Antibody Fv mutants against ribosomal protein bS18

The target is small ribosomal subunit protein bS18 from Frankiaceae, possibly one domain of it.

Target sequence: MTNRQRRPVKNPRKKPDILIERGITYVDYKDTALLRMFISDRGKIRSRRVTGLTPKQHREIARAIKNAREMALLPYSTRPR

Starting Fv, numbered sequentially along each chain: VH: EVQLVESGGGLVQPGKSLKLSCEASGFTSKNGNTHWVRQAPGRGLESVAYILEARGEIKYADAVKGRFTVSRDNAKNLLFLQMNILKSEDTAMYYCARLEGSFFYWGQGTMVTVSS VL: DIQMTQSPSSLPASLGDRVTINCQASQDLLGNLNWYQQKPGKAPKLLIYYATNLADGVPSRFSGSGSGRDSSFTISSLESEDIGSYYCQQLYELPYTFGPGTKLEIK

The two are predicted to dock like this:
Amino acid sequence: MTNRQRRPVKNPRKKPDILIERGITYVDYKDTALLRMFISDRGKIRSRRVTGLTPKQHREIARAIKNAREMALLPYSTRPR
Amino acid sequence: EVQLVESGGGLVQPGKSLKLSCEASGFTSKNGNTHWVRQAPGRGLESVAYILEARGEIKYADAVKGRFTVSRDNAKNLLFLQMNILKSEDTAMYYCARLEGSFFYWGQGTMVTVSS
Amino acid sequence: DIQMTQSPSSLPASLGDRVTINCQASQDLLGNLNWYQQKPGKAPKLLIYYATNLADGVPSRFSGSGSGRDSSFTISSLESEDIGSYYCQQLYELPYTFGPGTKLEIK
Repeated sequence: MTNRQRRPVKNPRKKPDILIERGITYVDYKDTALLRMFISDRGKIRSRRVTGLTPKQHREIARAIKNAREMALLPYSTRPR
Repeated sequence: EVQLVESGGGLVQPGKSLKLSCEASGFTSKNGNTHWVRQAPGRGLESVAYILEARGEIKYADAVKGRFTVSRDNAKNLLFLQMNILKSEDTAMYYCARLEGSFFYWGQGTMVTVSS
Repeated sequence: DIQMTQSPSSLPASLGDRVTINCQASQDLLGNLNWYQQKPGKAPKLLIYYATNLADGVPSRFSGSGSGRDSSFTISSLESEDIGSYYCQQLYELPYTFGPGTKLEIK
């Protein structure tokens, strides 16, 4: 017989979904002020845990950031490699 | 152009009620968030209430909870603030404001004075 | 709710001065911070959005900086039309809360 231990699950406060809260239905790669909210100081795209985005929203943001970088509107990551 | 216009302010006695209106125009998204923000004369800005359209969420500052009620008429692009049991400390300029995209837009405000 | 503080509360300054106003949040804002100028009897006017971006039509003598919880607003050379009150606002988490304000006056 197996007893599953129940652990109380107390999650840290869920991060706000900024796209939903601001009524943003699609992401414009030219809106660099918006896109910078999802980029760290080192230029890396922030994880969904930090941003609160859904997987679909994260892909849209990542694509917009890629497009903005290719158009020289945002810098690339500063990682050495 | 986006525009927010408040109306319904005035002079009222303590304990009375007043209903403010905010007419929004020119906004392209129905899923933004809309706010009532007030400022007592010579004082700072204070969030009073908000409605988050995407979740149907309405919240109030503690100072007004139980006395103020937000409602809306989406067919007419109107947001309302019903203010009951008004107190002298509710005297303020009341702004309607809306965050859409990257910008937080303000109306010009409507003055509410609560005085005997 | 995210608490916002602002310093100084009152700032007398001379024309041509470099002026700095500071804003602190109770948690990381991830750059979701606006700066406003307010003239008496008027709605707040947006100067800086997303901590560092100059709003359209705002003179280049205004700038914003900061990371995490700490942000600052700077006027590089004070002009007479810059008299008024200045507020920071966090837009990271509802309800969007404001700093208590800084009243900028000419000496």

All structures here are computer models, and every effect on binding is predicted from them rather than measured.

The first mutant combines VH G32Y and VL Y92L. The glycine, in CDR-H1, grazes target E21, R22 and G23, and the tyrosine, in CDR-L3, rests against target K15. Predicted binding is unchanged, and the starting Fv remains the working design. The Fv settles differently, with VH Y32 finding no lasting partner and VL L92 only brushing target E21 and R22. Contacts gained and lost elsewhere may balance out.

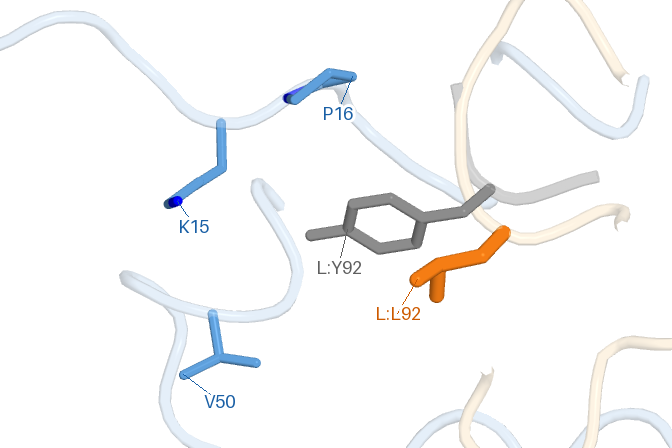
VL Y92L with target K15, P16 and V50; in the close-ups, the old side chain is gray, the new one orange and target residues blue. These views use one predicted model apiece and draw its polar contacts as dashes; the text follows the consensus of the predictions, so the two can differ.

VH N31K lengthens a CDR-H1 residue that lightly touches target I20, E21 and G23. The mutant ranks about level and is set aside. The lysine lies against target G23 but forms no salt bridge, so its charge seems to add little.

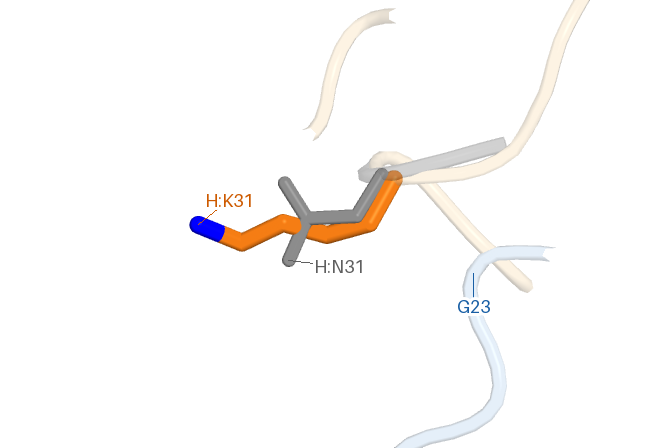
VH N31K with target G23.

VH G32A adds a methyl group to the glycine beside target E21, R22 and G23. There is no clear predicted gain or loss, so glycine stays. Alanine only skims target G23 and, like tyrosine, appears to find nothing to hold.

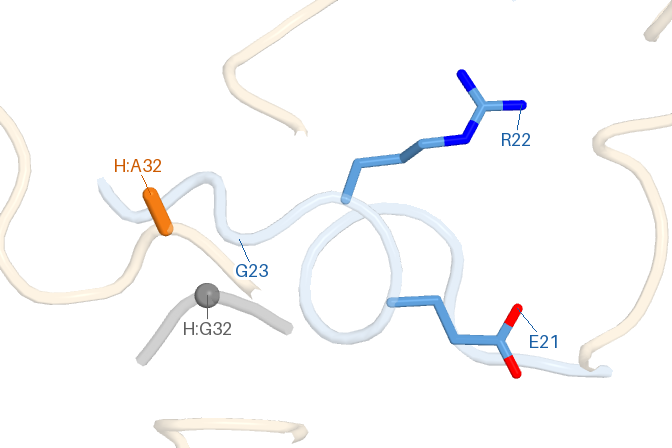
VH G32A with target E21, R22 and G23.

Next come VH E100H and VH S102N, together in CDR-H3. The glutamate has slight contact with target R22, and the serine hydrogen-bonds to target D31. Predicted binding is improved, and this becomes the working design. In a shifted pose, VH H100 lies against target I24 and takes over the bond to D31. VH N102 hydrogen-bonds to target R22 and the A33 backbone, and leans on M37. The ring and the amide plausibly suit this mixed polar and greasy surface, though the gain belongs to the pair.

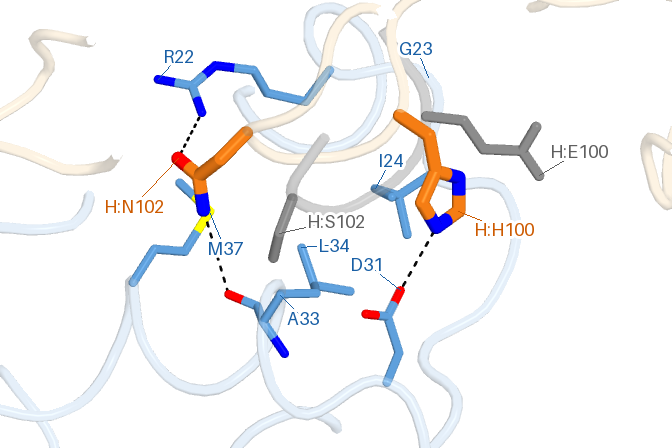
VH S102N and VH E100H with target R22, G23, I24, D31, A33, L34 and M37, the old binder overlaid on the new pose.

VL L94S puts a small polar residue in place of a CDR-L3 leucine that sits against target E21. The mutant ranks lower, and leucine is kept. Serine hydrogen-bonds to E21, but VH H100 loses target I24 and VH N102 loses its bond to target R22. The leucine's bulk may help seat the neighbouring loops.

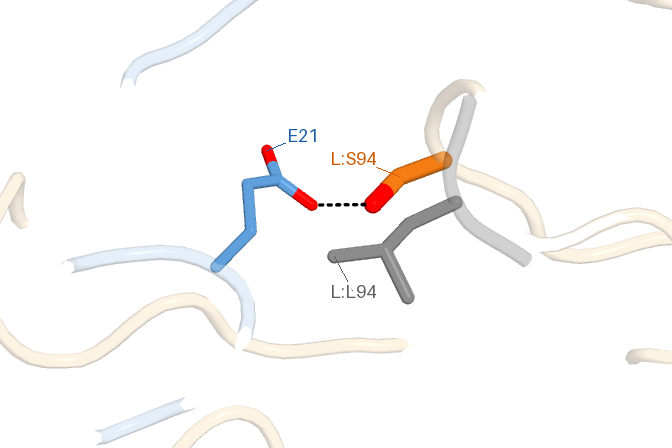
VL L94S with target E21.

VH H100Q replaces the histidine that contacts target I24 and D31. Predicted binding is reduced, so histidine stays. Glutamine keeps neither contact and merely grazes target G23. A flexible amide probably cannot stand in for the flat ring.

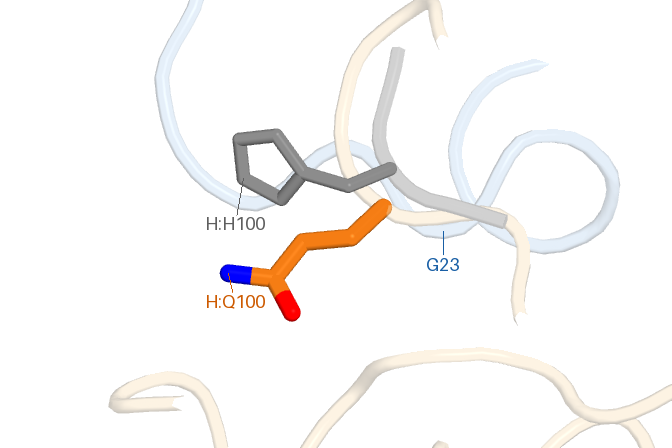
VH H100Q with target G23, the old binder overlaid on the new pose.

VH N102G removes the side chain from the residue that engages target R22, A33 and M37. The result is a predicted loss, and the change is dropped. The Fv repositions, and glycine makes only a backbone-to-backbone hydrogen bond with target R22. The asparagine likely matters because it links R22 to the helix carrying A33 and M37.

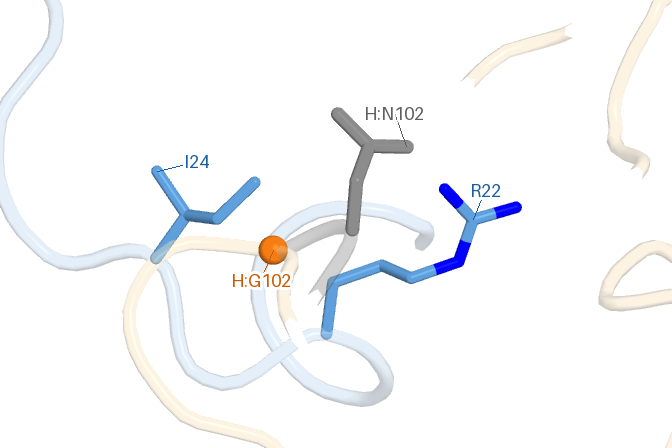
VH N102G with target R22 and I24, the old binder overlaid on the new pose.

VH S29Y changes a CDR-H1 serine that bonded to the target G23 backbone in the starting Fv but now has no persistent partner. This mutant ranks higher and becomes the working design. Tyrosine has no stable target contact either, and VL Y50 loses its contact with target R46, so the contacts do not explain the gain.

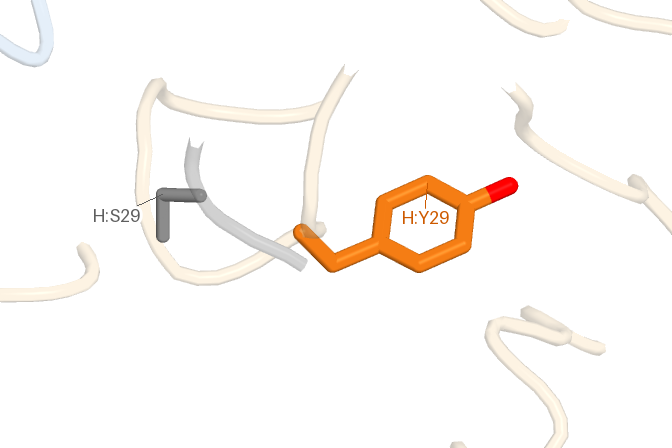
VH S29Y, the old binder overlaid on the new pose, with no target residue near enough to draw.

VL L94S is now made on the design carrying VH Y29, where the leucine still rests against target E21. Predicted binding is greatly reduced, and leucine again stays. This time serine hardly reaches E21, VH E57 comes close to that like-charged residue, and VH N33 loses its hold on target I20 and G23. Both serine mutants suggest that nonpolar bulk serves better here than a small hydroxyl side chain.

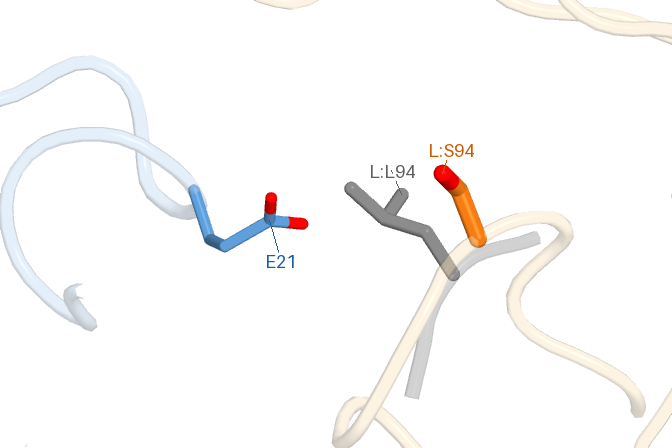
VL L94S with target E21.

VH T34S trims a methyl group from a CDR-H1 residue with no regular target contact. The ranking is essentially the same, and threonine is retained. Serine also stays clear of the target, which probably explains the indifference, although the bond from VL Y49 to target R36 disappears.

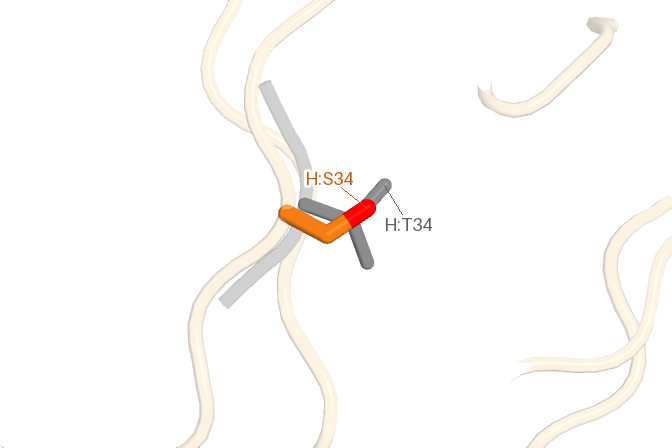
VH T34S, with no target residue near enough to draw.

VL N53S shortens a CDR-L2 residue that just brushes target R36. A predicted gain follows, and the change joins the working design. Serine hydrogen-bonds to R36, and VL Y50 now lies against the same arginine. The smaller side chain may leave R36 room to settle while offering it a hydroxyl.

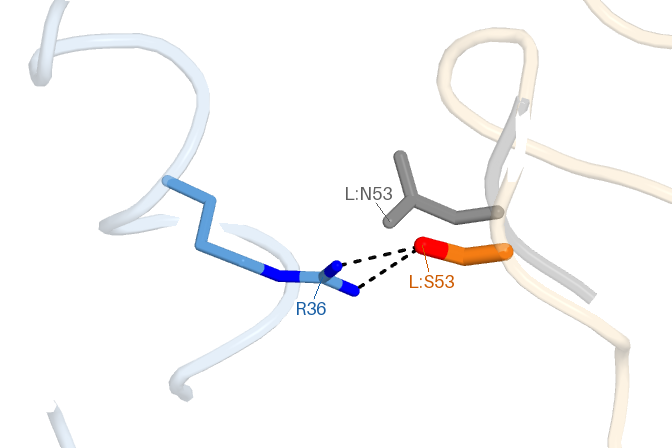
VL N53S with target R36.

VL S53E puts a negative charge in place of the serine bonded to target R36. The mutant ranks far lower, so serine stays. Glutamate does form a salt bridge with R36, but VH N102 and VH F103 lose their contacts with target A33, and VH N33 loses target G23. The longer side chain may reach its partner at the expense of the fit nearby.

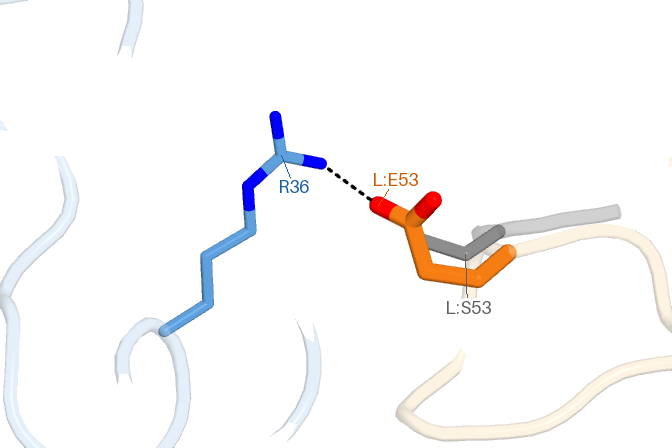
VL S53E with target R36.

VH H100P replaces the histidine, which in the current model rests against target I24. Predicted binding is reduced, and proline is not adopted. It only skims target R22, G23 and I24, while VH N102 and VL Y96 lose hydrogen bonds to R22. As with glutamine, losing the contact with I24 is a likely cost, and proline may also constrain CDR-H3.

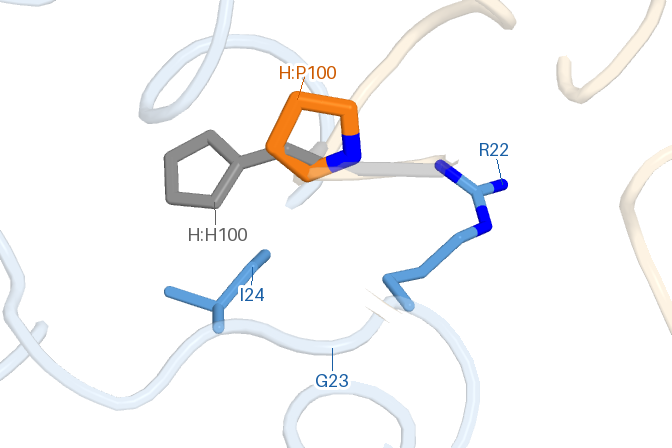
VH H100P with target R22, G23 and I24.

VL Y49D changes a framework tyrosine that covers target A33 and hydrogen-bonds to target R36. This gives a predicted loss, and tyrosine is kept. Aspartate makes no lasting target contact, and the Fv moves so that VH H100 leaves target I24 for D31 and A33. Despite a charge opposite to that of R36, aspartate seems too short and polar to do the ring's job.

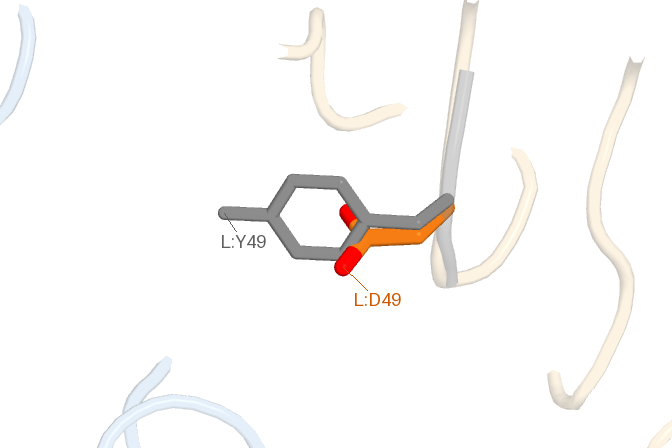
VL Y49D, the old binder overlaid on the new pose, with no target residue near enough to draw.

VL Y96I replaces a CDR-L3 tyrosine that both flanks target R22 and hydrogen-bonds to it. The mutant ranks lower and is discarded. Isoleucine does not hold the target, and VH N102 also loses its bond to R22. The arginine probably benefits from an aromatic face and a hydroxyl, and isoleucine has neither.

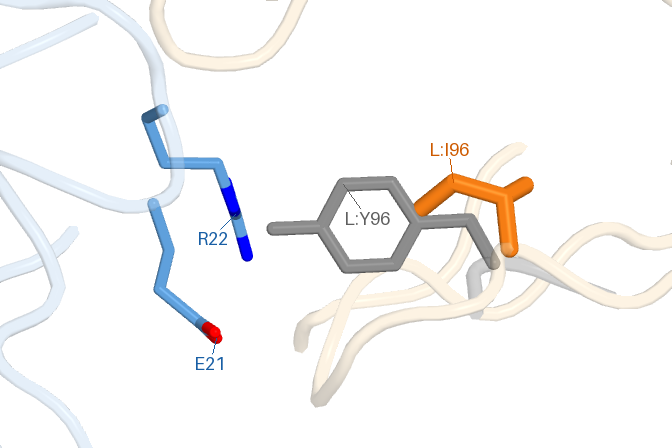
VL Y96I with target E21 and R22.

VH G32D is paired with VH L52A. The glycine grazes target G23, and the leucine, in CDR-H2, lightly touches target I20 and E21. The predicted loss is large, and neither change is kept. Aspartate still only brushes G23, and alanine is out of contact. VH R55 trades target I20 for a salt bridge with E21, while VH N102 loses its bond to target R22. An acid near E21 or the lost leucine bulk could be responsible, but this mutant cannot separate them.

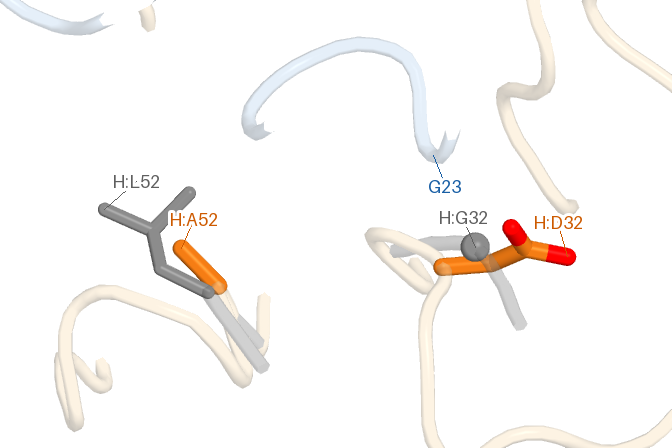
VH G32D and VH L52A with target G23, the old binder overlaid on the new pose.

The best design overall carries VH S29Y, VH E100H, VH S102N and VL N53S. It ranks far higher than the starting Fv, and its modelled interface is moderately confident.

Final sequences: VH: EVQLVESGGGLVQPGKSLKLSCEASGFTYKNGNTHWVRQAPGRGLESVAYILEARGEIKYADAVKGRFTVSRDNAKNLLFLQMNILKSEDTAMYYCARLHGNFFYWGQGTMVTVSS VL: DIQMTQSPSSLPASLGDRVTINCQASQDLLGNLNWYQQKPGKAPKLLIYYATSLADGVPSRFSGSGSGRDSSFTISSLESEDIGSYYCQQLYELPYTFGPGTKLEIK

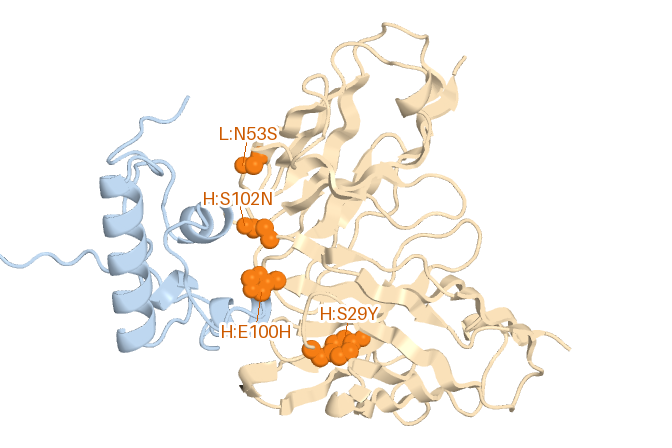
The final complex, with the target pale blue, the binder pale orange and side chains that differ from the start as orange spheres.

The predictions favor a binder that surrounds target R22 with hydrogen-bond partners and close packing. VL Y96 supplies a ring and hydroxyl, VH N102 and VL N32 supply amides, and VH L99 and VL L91 supply nonpolar surface, with the VH G101 backbone also bonding. Along the same target stretch, the models favor histidine at VH 100 against I24 and leucine at VL 94 against E21, while VH N33 holds the backbone of I20 and E21.

On the target helix bearing A33, R36 and M37, they favor tyrosine at VL 49 and a small neutral hydroxyl at VL 53, alongside the contacts of VL Y50, VH N102 and VH F103. Tyrosine at VH 29 is also preferred, for no evident reason.

The predictions argue against acids at VL 49 or VL 53, despite the nearby arginine, against glutamine or proline at VH 100, and against combining VH G32D with VH L52A. They also disfavor shrinking VL L94, VL Y96 or VH N102. A new hydrogen bond or salt bridge is not expected to help when the contacts around it give way.